Substitutions in an antibody Fv designed against ThiS

The starting design was an antibody Fv modelled against the thiamine biosynthesis protein ThiS from Eubacterium. It sat across several of the target's strands and the adjoining loops, reaching the C-terminal tail.

The target sequence: MITIIDPFGNQIQLDFYQGMTTNQALEKAQVIFDRLDIVLMNQERIIPPPFETEVEDKSTIRVLRIVSGG

The starting design: VH: EVQLVQSGAEVKKPGSSVKVSCKASGGIFSLSLISWVRQAPGQGLEWMGVILVLFNIANYAQKFQGRVTITADESTSTAYMELSSLRSEDTAVYYCARLIGIFGDPEYWGQGTLVTVSS VL: NFMLTQPHSVSESPGKTVTISCTRSSGDIGDGVVQWYQQRPGSAPTTVIYLDSKRASGVPDRFSGSIDSSSNSASLTISGLKTEDEADYYCQSLVAYRFINVFGGGTKLTVL

Here is the predicted structure of the unmutated complex.
């Protein structure tokens, strides 16, 4: 199982398969990437476009949206 | 009201290290992206790196990779930048700044810290 | 990585309009979000424009920012120039997905 957390905090669970890329996981979760977003794996690794980094089973992928203050 | 207050000026010898602090007041520190930017005398602004405080994740400009370490301490609302193997060309004013944040964190610059590297 | 190129200096008379360019060397200017900073001598920089075109709090509406995809550049435009606008101006691009910032070389604005 892979956990995807979208910019709004919604959690989406996906089935893992060997060779799954970050891009494939985001597509399956229907999470749209924005130029203001950072994609984070396991709360420690930033994944850059084109998101070809392979996911590991039981990984968490978080999409954080940067916003300006006030 | 948001403020970033930096530690005082330092004089260092070549080969040593410096650690500059940046204490935040106001706003939500954990939601901050804190950047470190330096300016040598008569020169422009040079980005050194950034920390996403919420997850304690830093990224560094390639020029400083291996010499700079950026950290944050949530209990004291303080970010730190440590630069090692100092050279005379590292003489600069070092700024911390909240340039753009997560969840509406305000943009603000610290007052700057002069680091002088001389023998 | 990429560079942001600004003119070294610009000058113009009070009441006139100046535009400061910020050209990205590679990749698309639209991949990042652009900020503009003002710095007076002896002072820390302050934000004038953020998120490409939004004015920071307290910044007069005679300051504006824009993006031109065809020239791969950003621009800061200051109309109705006042002597108090004399300062150094820096563009900066945040490329969020790479978690990096790039600063332009800075432009010295002289109001004659």
């Amino acid at each position: 199982m892979i956990t995807i957390i979208d910019p709004f905090g919604n959690q989406i669970q996906l089935d893992f398969y060997q060779g799954m890329t970050t891009n494939q996981a985001l597509e399956k979760a229907q999470v749209i990437f924005d130029r203001l977003d950072i994609v984070l794996m396991n709360q420690e690794r930033i994944i850059p476009p084109p998101f070809e980094t392979e996911v590991e089973d039981k990984s968490t992928i978080r999409v954080l949206r940067i916003v300006s203050g006030g | 009201e948001v403020q970033l207050v930096q530690s005082g000026a330092e004089v260092k010898k070549p080969g040593s290290s410096v650690k500059v602090s940046c204490k935040a007041s106001g706003g939500i520190f954990s939601l901050s992206l804190i950047s470190w930017v330096r300016q040598a005398p008569g020169q422009g602004l040079e980005w050194m790196g950034v920390i996403l405080v919420l997850f304690n994740i830093a990224n560094y400009a390639q020029k400083f990779q291996g010499r700079v370490t950026i950290t944050a301490d949530e209990s004291t609302s303080t970010a730190y930048m440590e630069l090692s193997s100092l050279r005379s060309e590292d003489t600069a004013v070092y700024y911390c700044a909240r340039l753009i944040g997560i969840f509406g964190d305000p943009e603000y610059w610290g007052q700057g810290t002069l680091v002088t590297v001389s023998s | 990585n990429f560079m942001l190129t600004q003119p070294h200096s610009v000058s113009e008379s009070p009441g006139k309009t100046v535009t400061i360019s910020c050209t990205r060397s590679s990749g698309d200017i639209g991949d990042g979000v652009v900020q503009w900073y003002q710095q007076r001598p002896g002072s820390a920089p302050t934000t004038v424009i953020y998120l490409d075109s939004k004015r920071a709090s307290g910044v007069p509406d005679r300051f504006s920012g824009s993006i031109d995809s065809s020239s791969n550049s950003a621009s800061l435009t200051i109309s109705g120039l006042k002597t108090e606008d004399e300062a150094d101006y820096y563009c900066q691009s945040l490329v969020a997905y790479r978690f990096i910032n790039v600063f332009g070389g800075g432009t010295k604005l002289t109001v004659l």

Numbering is sequential along each chain. Binder residues are marked VH or VL, and unmarked residues belong to the target. Structures and binding effects all came from computer predictions, with nothing measured.

In CDR-H2, VH F55 lay against L40, Q43, R62 and L64, and VH I57 against L40, E44 and I46. VH L33 and VH I100 met I66 at the base of the tail, where VH G101 formed a backbone hydrogen bond with V67. VL Y50 and VL L51 rested on S68. The target's R35 made a salt bridge with VL D52 and a hydrogen bond with the backbone of VL G32, while VL V33 and VL A96 covered L36. In CDR-L3, VL Y97 reached F33 and P49, and VL F99 sat on I38 and I46. Each mutant was built on and compared with the best design so far, called the template.

Y to S at VL position 50 was predicted to leave binding about the same. This framework residue went from resting its ring on S68 to hydrogen bonding with it, apparently an even trade. The starting design remained the template.

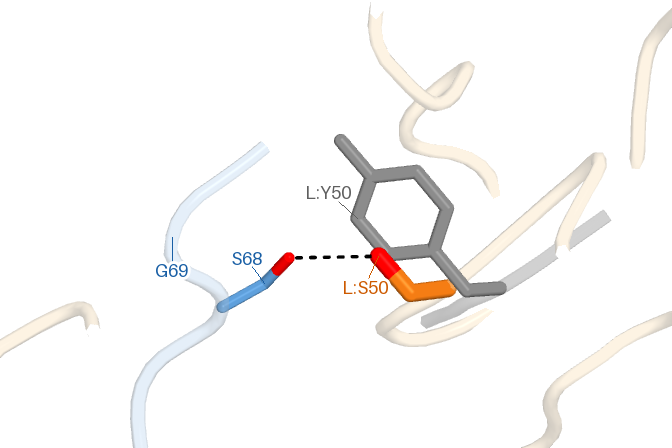
Y to S at VL position 50, with the old side chain in gray, the new one in orange and target residues S68 and G69 in blue. Dashes in these pictures mark polar contacts in a single prediction; the text counts only contacts that most of the models share.

A to Y at VL position 96 was computed to be unfavorable. The tyrosine kept alanine's contact with L36 and also reached I66, so extra contact did not ensure a better result. A large, rigid ring may have fitted poorly between these aliphatic side chains, and alanine stayed.

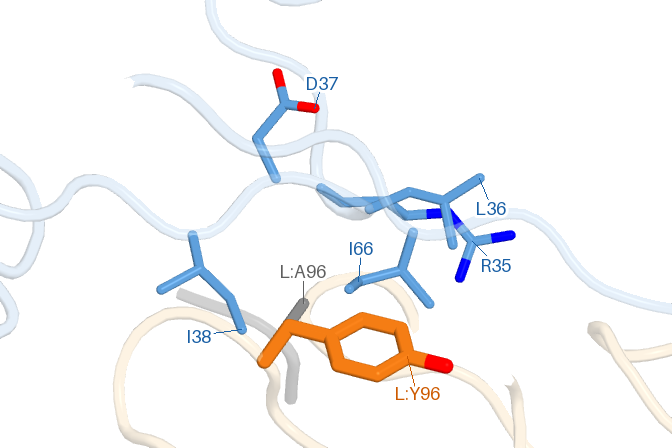
A to Y at VL position 96, with target residues R35 to I38 and I66.

V to I at VL position 33 was computed to be neutral and was not kept. Both side chains lay against L36, and the added carbon found no new partner.

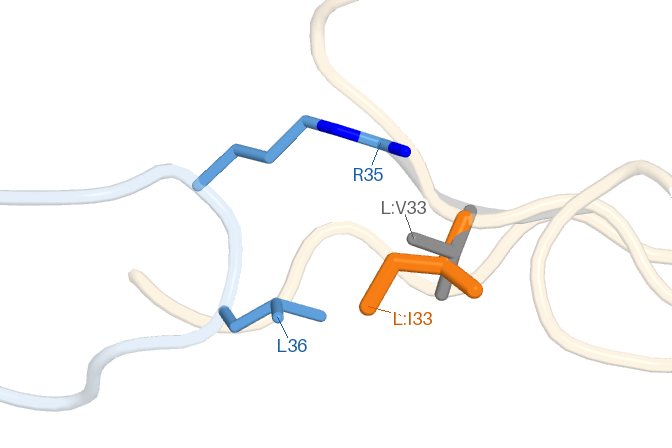
V to I at VL position 33, beside target residues R35 and L36.

G to W at VL position 30, in CDR-L1, made little difference to predicted binding. Tryptophan leaned on R35, which glycine had only grazed, and VL Y50 gained a hydrogen bond to the G69 backbone, but VL Y97 lost F33. The changes may have offset one another, and the template stood.

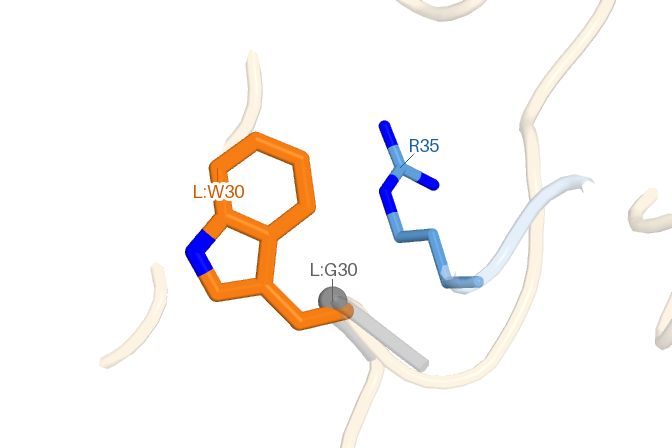
G to W at VL position 30, beside target residue R35.

I to L at VH position 102, in CDR-H3, was also predicted to be neutral. Isoleucine had skimmed the stretch from L64 to V67, whereas leucine settled on I66. The closer contact brought no evident benefit and was not carried forward.

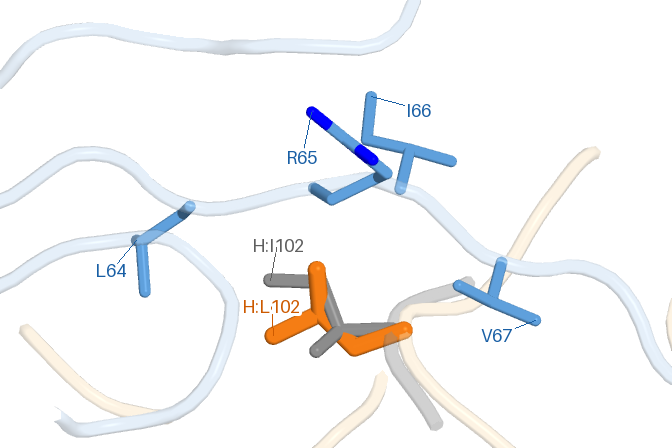
I to L at VH position 102, with target residues L64 to V67.

A mutant combining I to W at VH position 57, L to N at VL position 51 and F to W at VL position 99 was predicted to impair binding severely. The original residues had covered S68 and the strand surface around I46. The mutant could not be placed reliably on the target, so its contacts were unknown. Two tryptophans might have crowded I46, but no one substitution could be blamed, and none was kept.

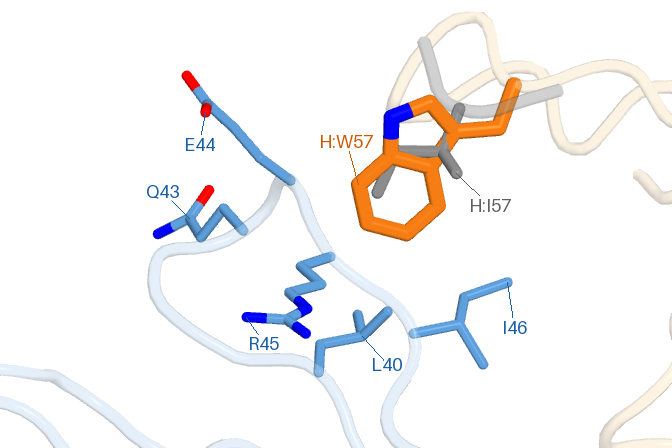
I to W at VH position 57, with target residues L40 and Q43 to I46.

Together, I to Y at VH position 102, D to N at VL position 31 and D to T at VL position 52 were computed to be strongly unfavorable and were discarded. Again, no dependable binding orientation emerged. VL D52 had formed the salt bridge with R35 and VL D31 had lain close by, so removing both negative charges was a plausible cause. The tyrosine, replacing a residue near I66, could also have contributed.

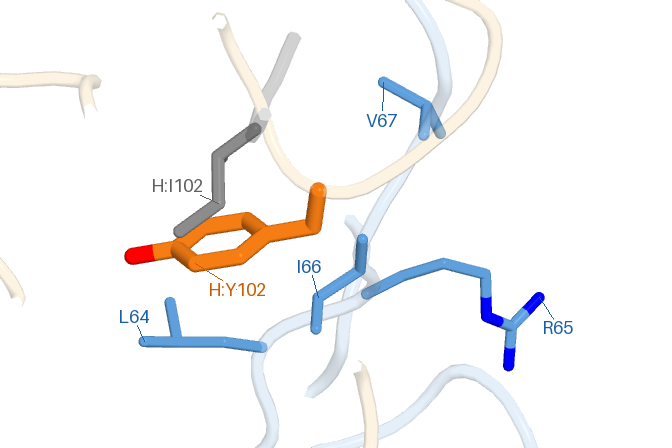
I to Y at VH position 102, laid onto the template's pose, with target residues L64 to V67.

Y to R at VL position 97 was predicted to impair binding. Arginine held on to P49 but lost F33, while VH I57 left L40 and VL V33 gained R35. A positive charge may have been poorly suited to this partly nonpolar site near R35. The template kept tyrosine.

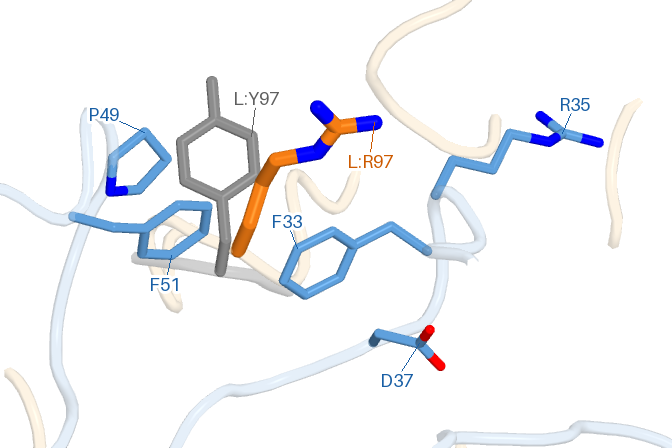
Y to R at VL position 97, with target residues F33, R35, D37, P49 and F51.

G to I at VH position 101 was predicted to improve binding. Glycine's backbone hydrogen bond with V67 gave way to side-chain packing against L64 and I66, and VH L33 lost touch with I66. Covering those hydrophobic residues with a branched, nonpolar side chain probably outweighed the losses. This mutant became the template.

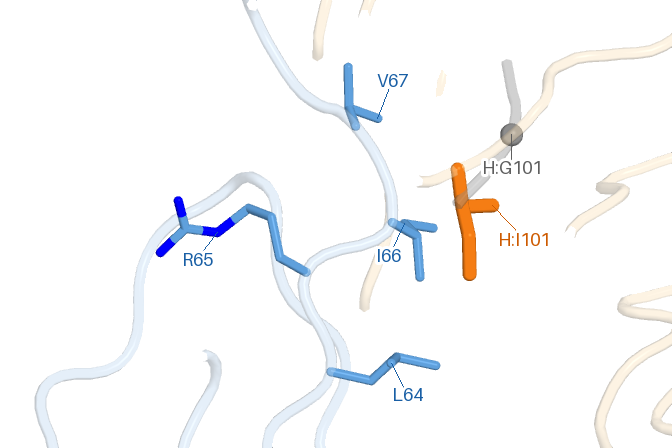
G to I at VH position 101, with target residues L64 to V67.

Next door, I to G at VH position 102 was computed to be favorable. Both residues only brushed S68, so direct contact did not explain the gain. Elsewhere, VH L33 regained I66 and VH I57 lost L40. Glycine's flexibility may have helped the loop settle around its new neighbor. The template now carried VH I101 and VH G102.

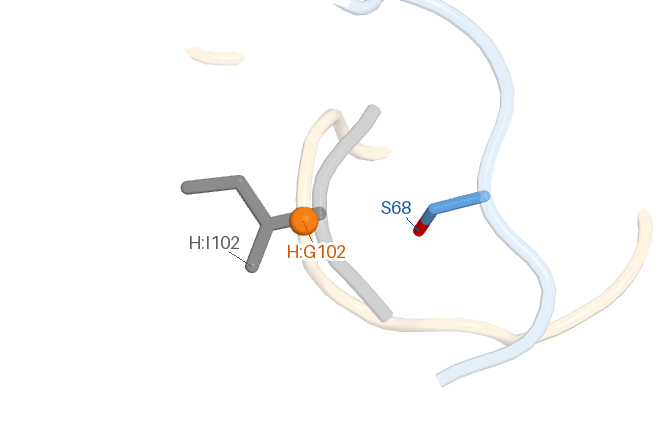
I to G at VH position 102, near target residue S68.

F to E at VH position 103 left predicted binding essentially unchanged and was not adopted. Neither residue did more than graze S68, which probably explains why a charge could replace an aromatic ring here.

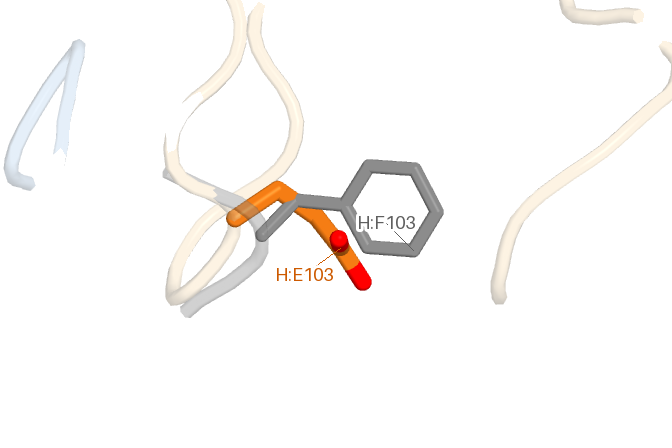
F to E at VH position 103, with no target residue close enough to be drawn.

Combining L to K at VH position 99, G to K at VL position 30 and V to L at VL position 33 was computed to be unfavorable. VH K99 exchanged faint contact with I66 and V67 for a hydrogen bond to S68. VL K30 added a backbone hydrogen bond to R35, VL L33 stayed on L36, and CDR-L3 gained packing on I66 and I38. These contacts did not account for the decline, though a lysine near R35 may have been repelled. The template was retained.

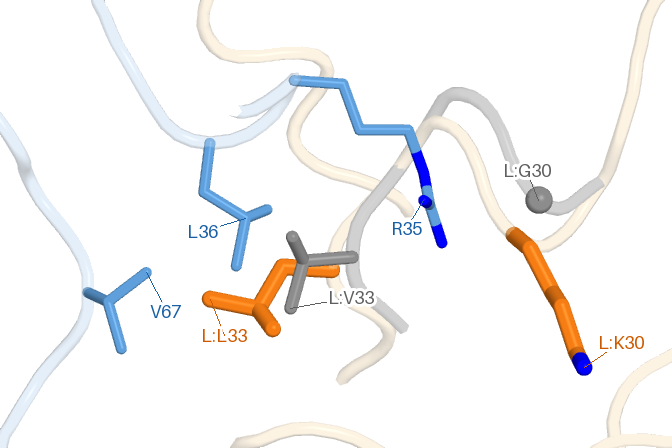
V to L at VL position 33 and G to K at VL position 30, with target residues R35, L36 and V67.

Y to L at VL position 97 was predicted to impair binding and was set aside. Tyrosine had rested on P49 in this template, and leucine added packing and a backbone hydrogen bond with D37. VL V33 gained R35 and VL F99 gained I38, but VL K54 lost a hydrogen bond to the G69 backbone. The local gains may have come at the expense of the fit along the tail.

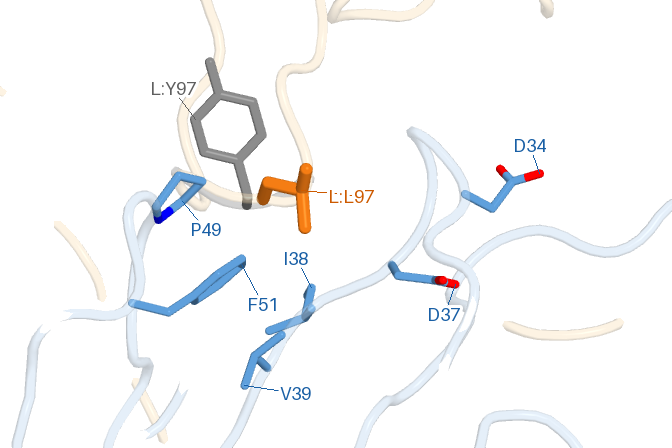
Y to L at VL position 97, with target residues including D34, D37, I38 and P49.

For G to Q at VH position 104, the computed effect was negligible. Glutamine lay against the terminal G70, where glycine had only skimmed the tail. A chain end is often mobile and may offer little to hold, and glycine stayed.

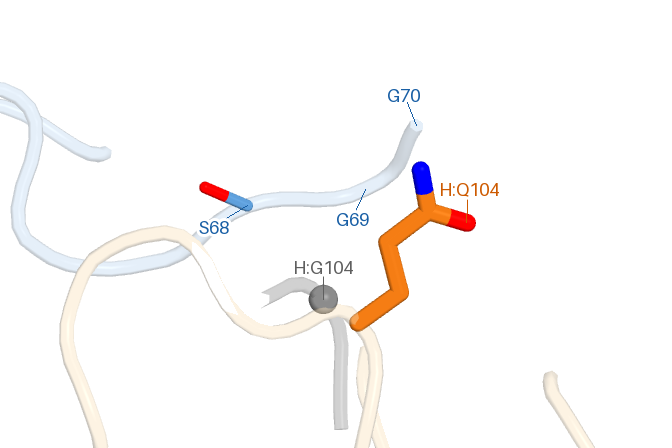
G to Q at VH position 104, with target residues S68 to G70.

The mutant with L to I at VH position 52, L to F at VH position 99 and F to P at VL position 99 was predicted to impair binding greatly. VH I52 largely withdrew from L64, as did VL P99 from I46. VH F99 reached S68, but VL K54 lost its bond to G69. Uncovering the hydrophobic strands was a likely cost, and proline may also have distorted CDR-L3. The effects could not be separated, and all three were dropped.

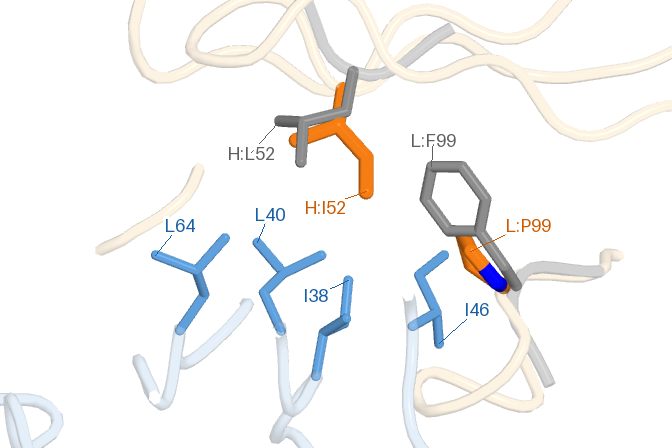
L to I at VH position 52 and F to P at VL position 99, with target residues I38, L40, I46 and L64.

Three VH substitutions, L to W at position 33, G to Y at position 102 and G to H at position 104, were jointly computed to be unfavorable. VH W33 stayed on I66, and VH H104 lay along G69 and G70 with a hydrogen bond to the G69 backbone. Packing on L40 and I38 also increased, but VH Y102 found no lasting partner. Losing two flexible glycines may have cost more than the contacts returned. The template did not change.

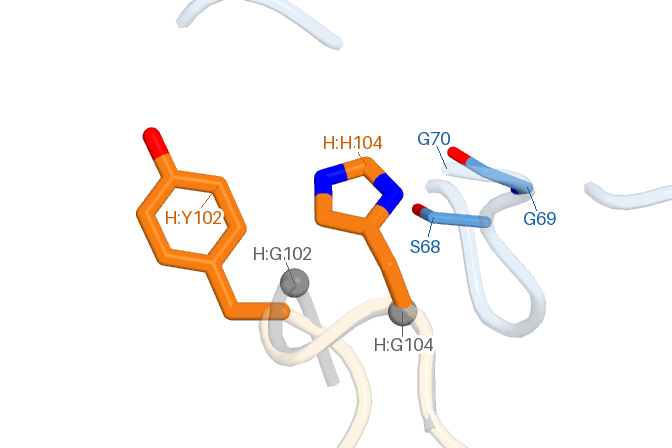
G to H at VH position 104 and G to Y at VH position 102, with target residues S68 to G70.

Three VL substitutions, A to L at position 96, Y to L at position 97 and N to Y at position 101, were together predicted to improve binding. VL L96 met L36 and I66, as alanine had, with a larger nonpolar surface. VL L97 extended beyond P49 to F33, D34 and R35, while VL position 101 had no stable target contact before or after. VH G102 gained a backbone hydrogen bond with I66, VH L52 reached L40 and VL F99 reached I38, although VL V33 left L36. Since VL L97 had been unfavorable alone, its companions may have reseated the loop or compensated for it. All three entered the template.

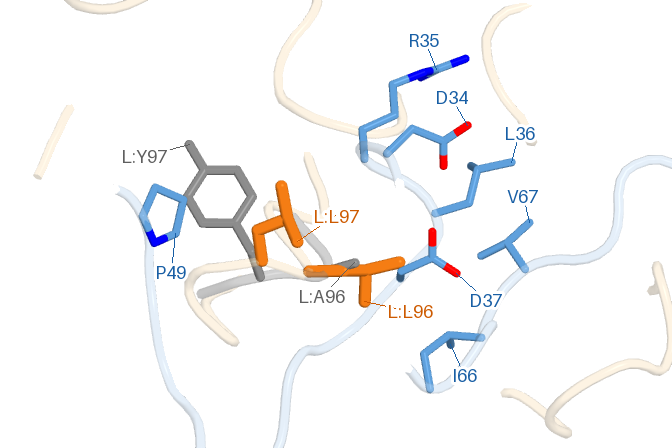
Y to L at VL position 97 and A to L at VL position 96, with target residues D34 to D37, P49, I66 and V67.

I to K at VH position 57, with L to I at VL position 96 and L to H at VL position 97, was computed to be highly unfavorable. VH K57 scarcely reached E44 and I46, and VL H97 retained only P49. VL I96 added D37 and V67, but VH L52 lost L40 and VH G102 lost its bond with I66. Placing polar side chains at two packing sites was a plausible cause, and the mutant was not kept.

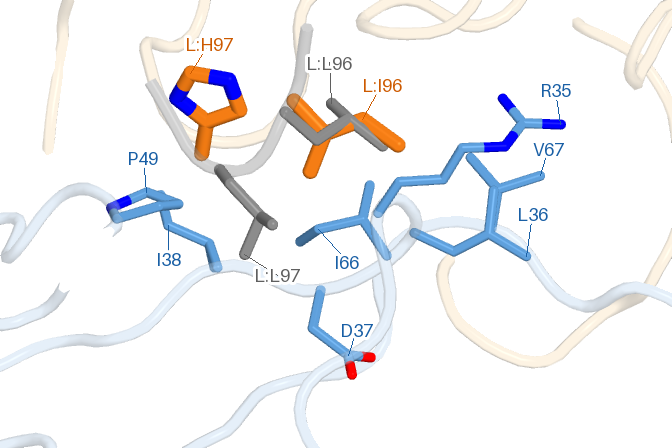
L to I at VL position 96 and L to H at VL position 97, with target residues R35 to I38, P49, I66 and V67.

The best design overall carried VH I101, VH G102, VL L96, VL L97 and VL Y101. It was predicted to bind far better than the starting design, with a confidently modelled interface.

Its sequence: VH: EVQLVQSGAEVKKPGSSVKVSCKASGGIFSLSLISWVRQAPGQGLEWMGVILVLFNIANYAQKFQGRVTITADESTSTAYMELSSLRSEDTAVYYCARLIIGFGDPEYWGQGTLVTVSS VL: NFMLTQPHSVSESPGKTVTISCTRSSGDIGDGVVQWYQQRPGSAPTTVIYLDSKRASGVPDRFSGSIDSSSNSASLTISGLKTEDEADYYCQSLVLLRFIYVFGGGTKLTVL

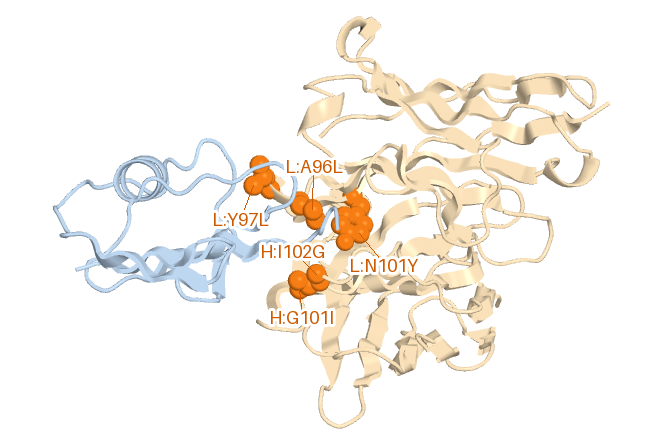
The whole final complex, with the target in pale blue, the binder in pale orange and side chains that differ from the start as orange spheres.

The predictions favored a binder that covered this target's hydrophobic surface with well-fitted nonpolar side chains. Around I66 and L36, that meant aliphatic residues such as VH L33, VH I101 and VL L96, with glycine at VH position 102. Across I38, L40, I46 and L64, it meant VH L52, VH F55, VH I57 and VL F99. Leucine at VL position 97 was favored only alongside VL L96 and VL Y101. The polar anchors were the acidic VL D52 and the VL G32 backbone at R35, and VL K54 at G69.

The predictions argued against tyrosine at VL position 96 and arginine at VL position 97. Less certainly, because those substitutions came in groups, they disfavored removing acids or adding lysine near R35, filling the CDR-H3 glycine sites at VH positions 102 and 104 with rings, and putting tryptophan, lysine or proline against I46. Extra contacts with the tail from S68 to G70 brought no predicted gain.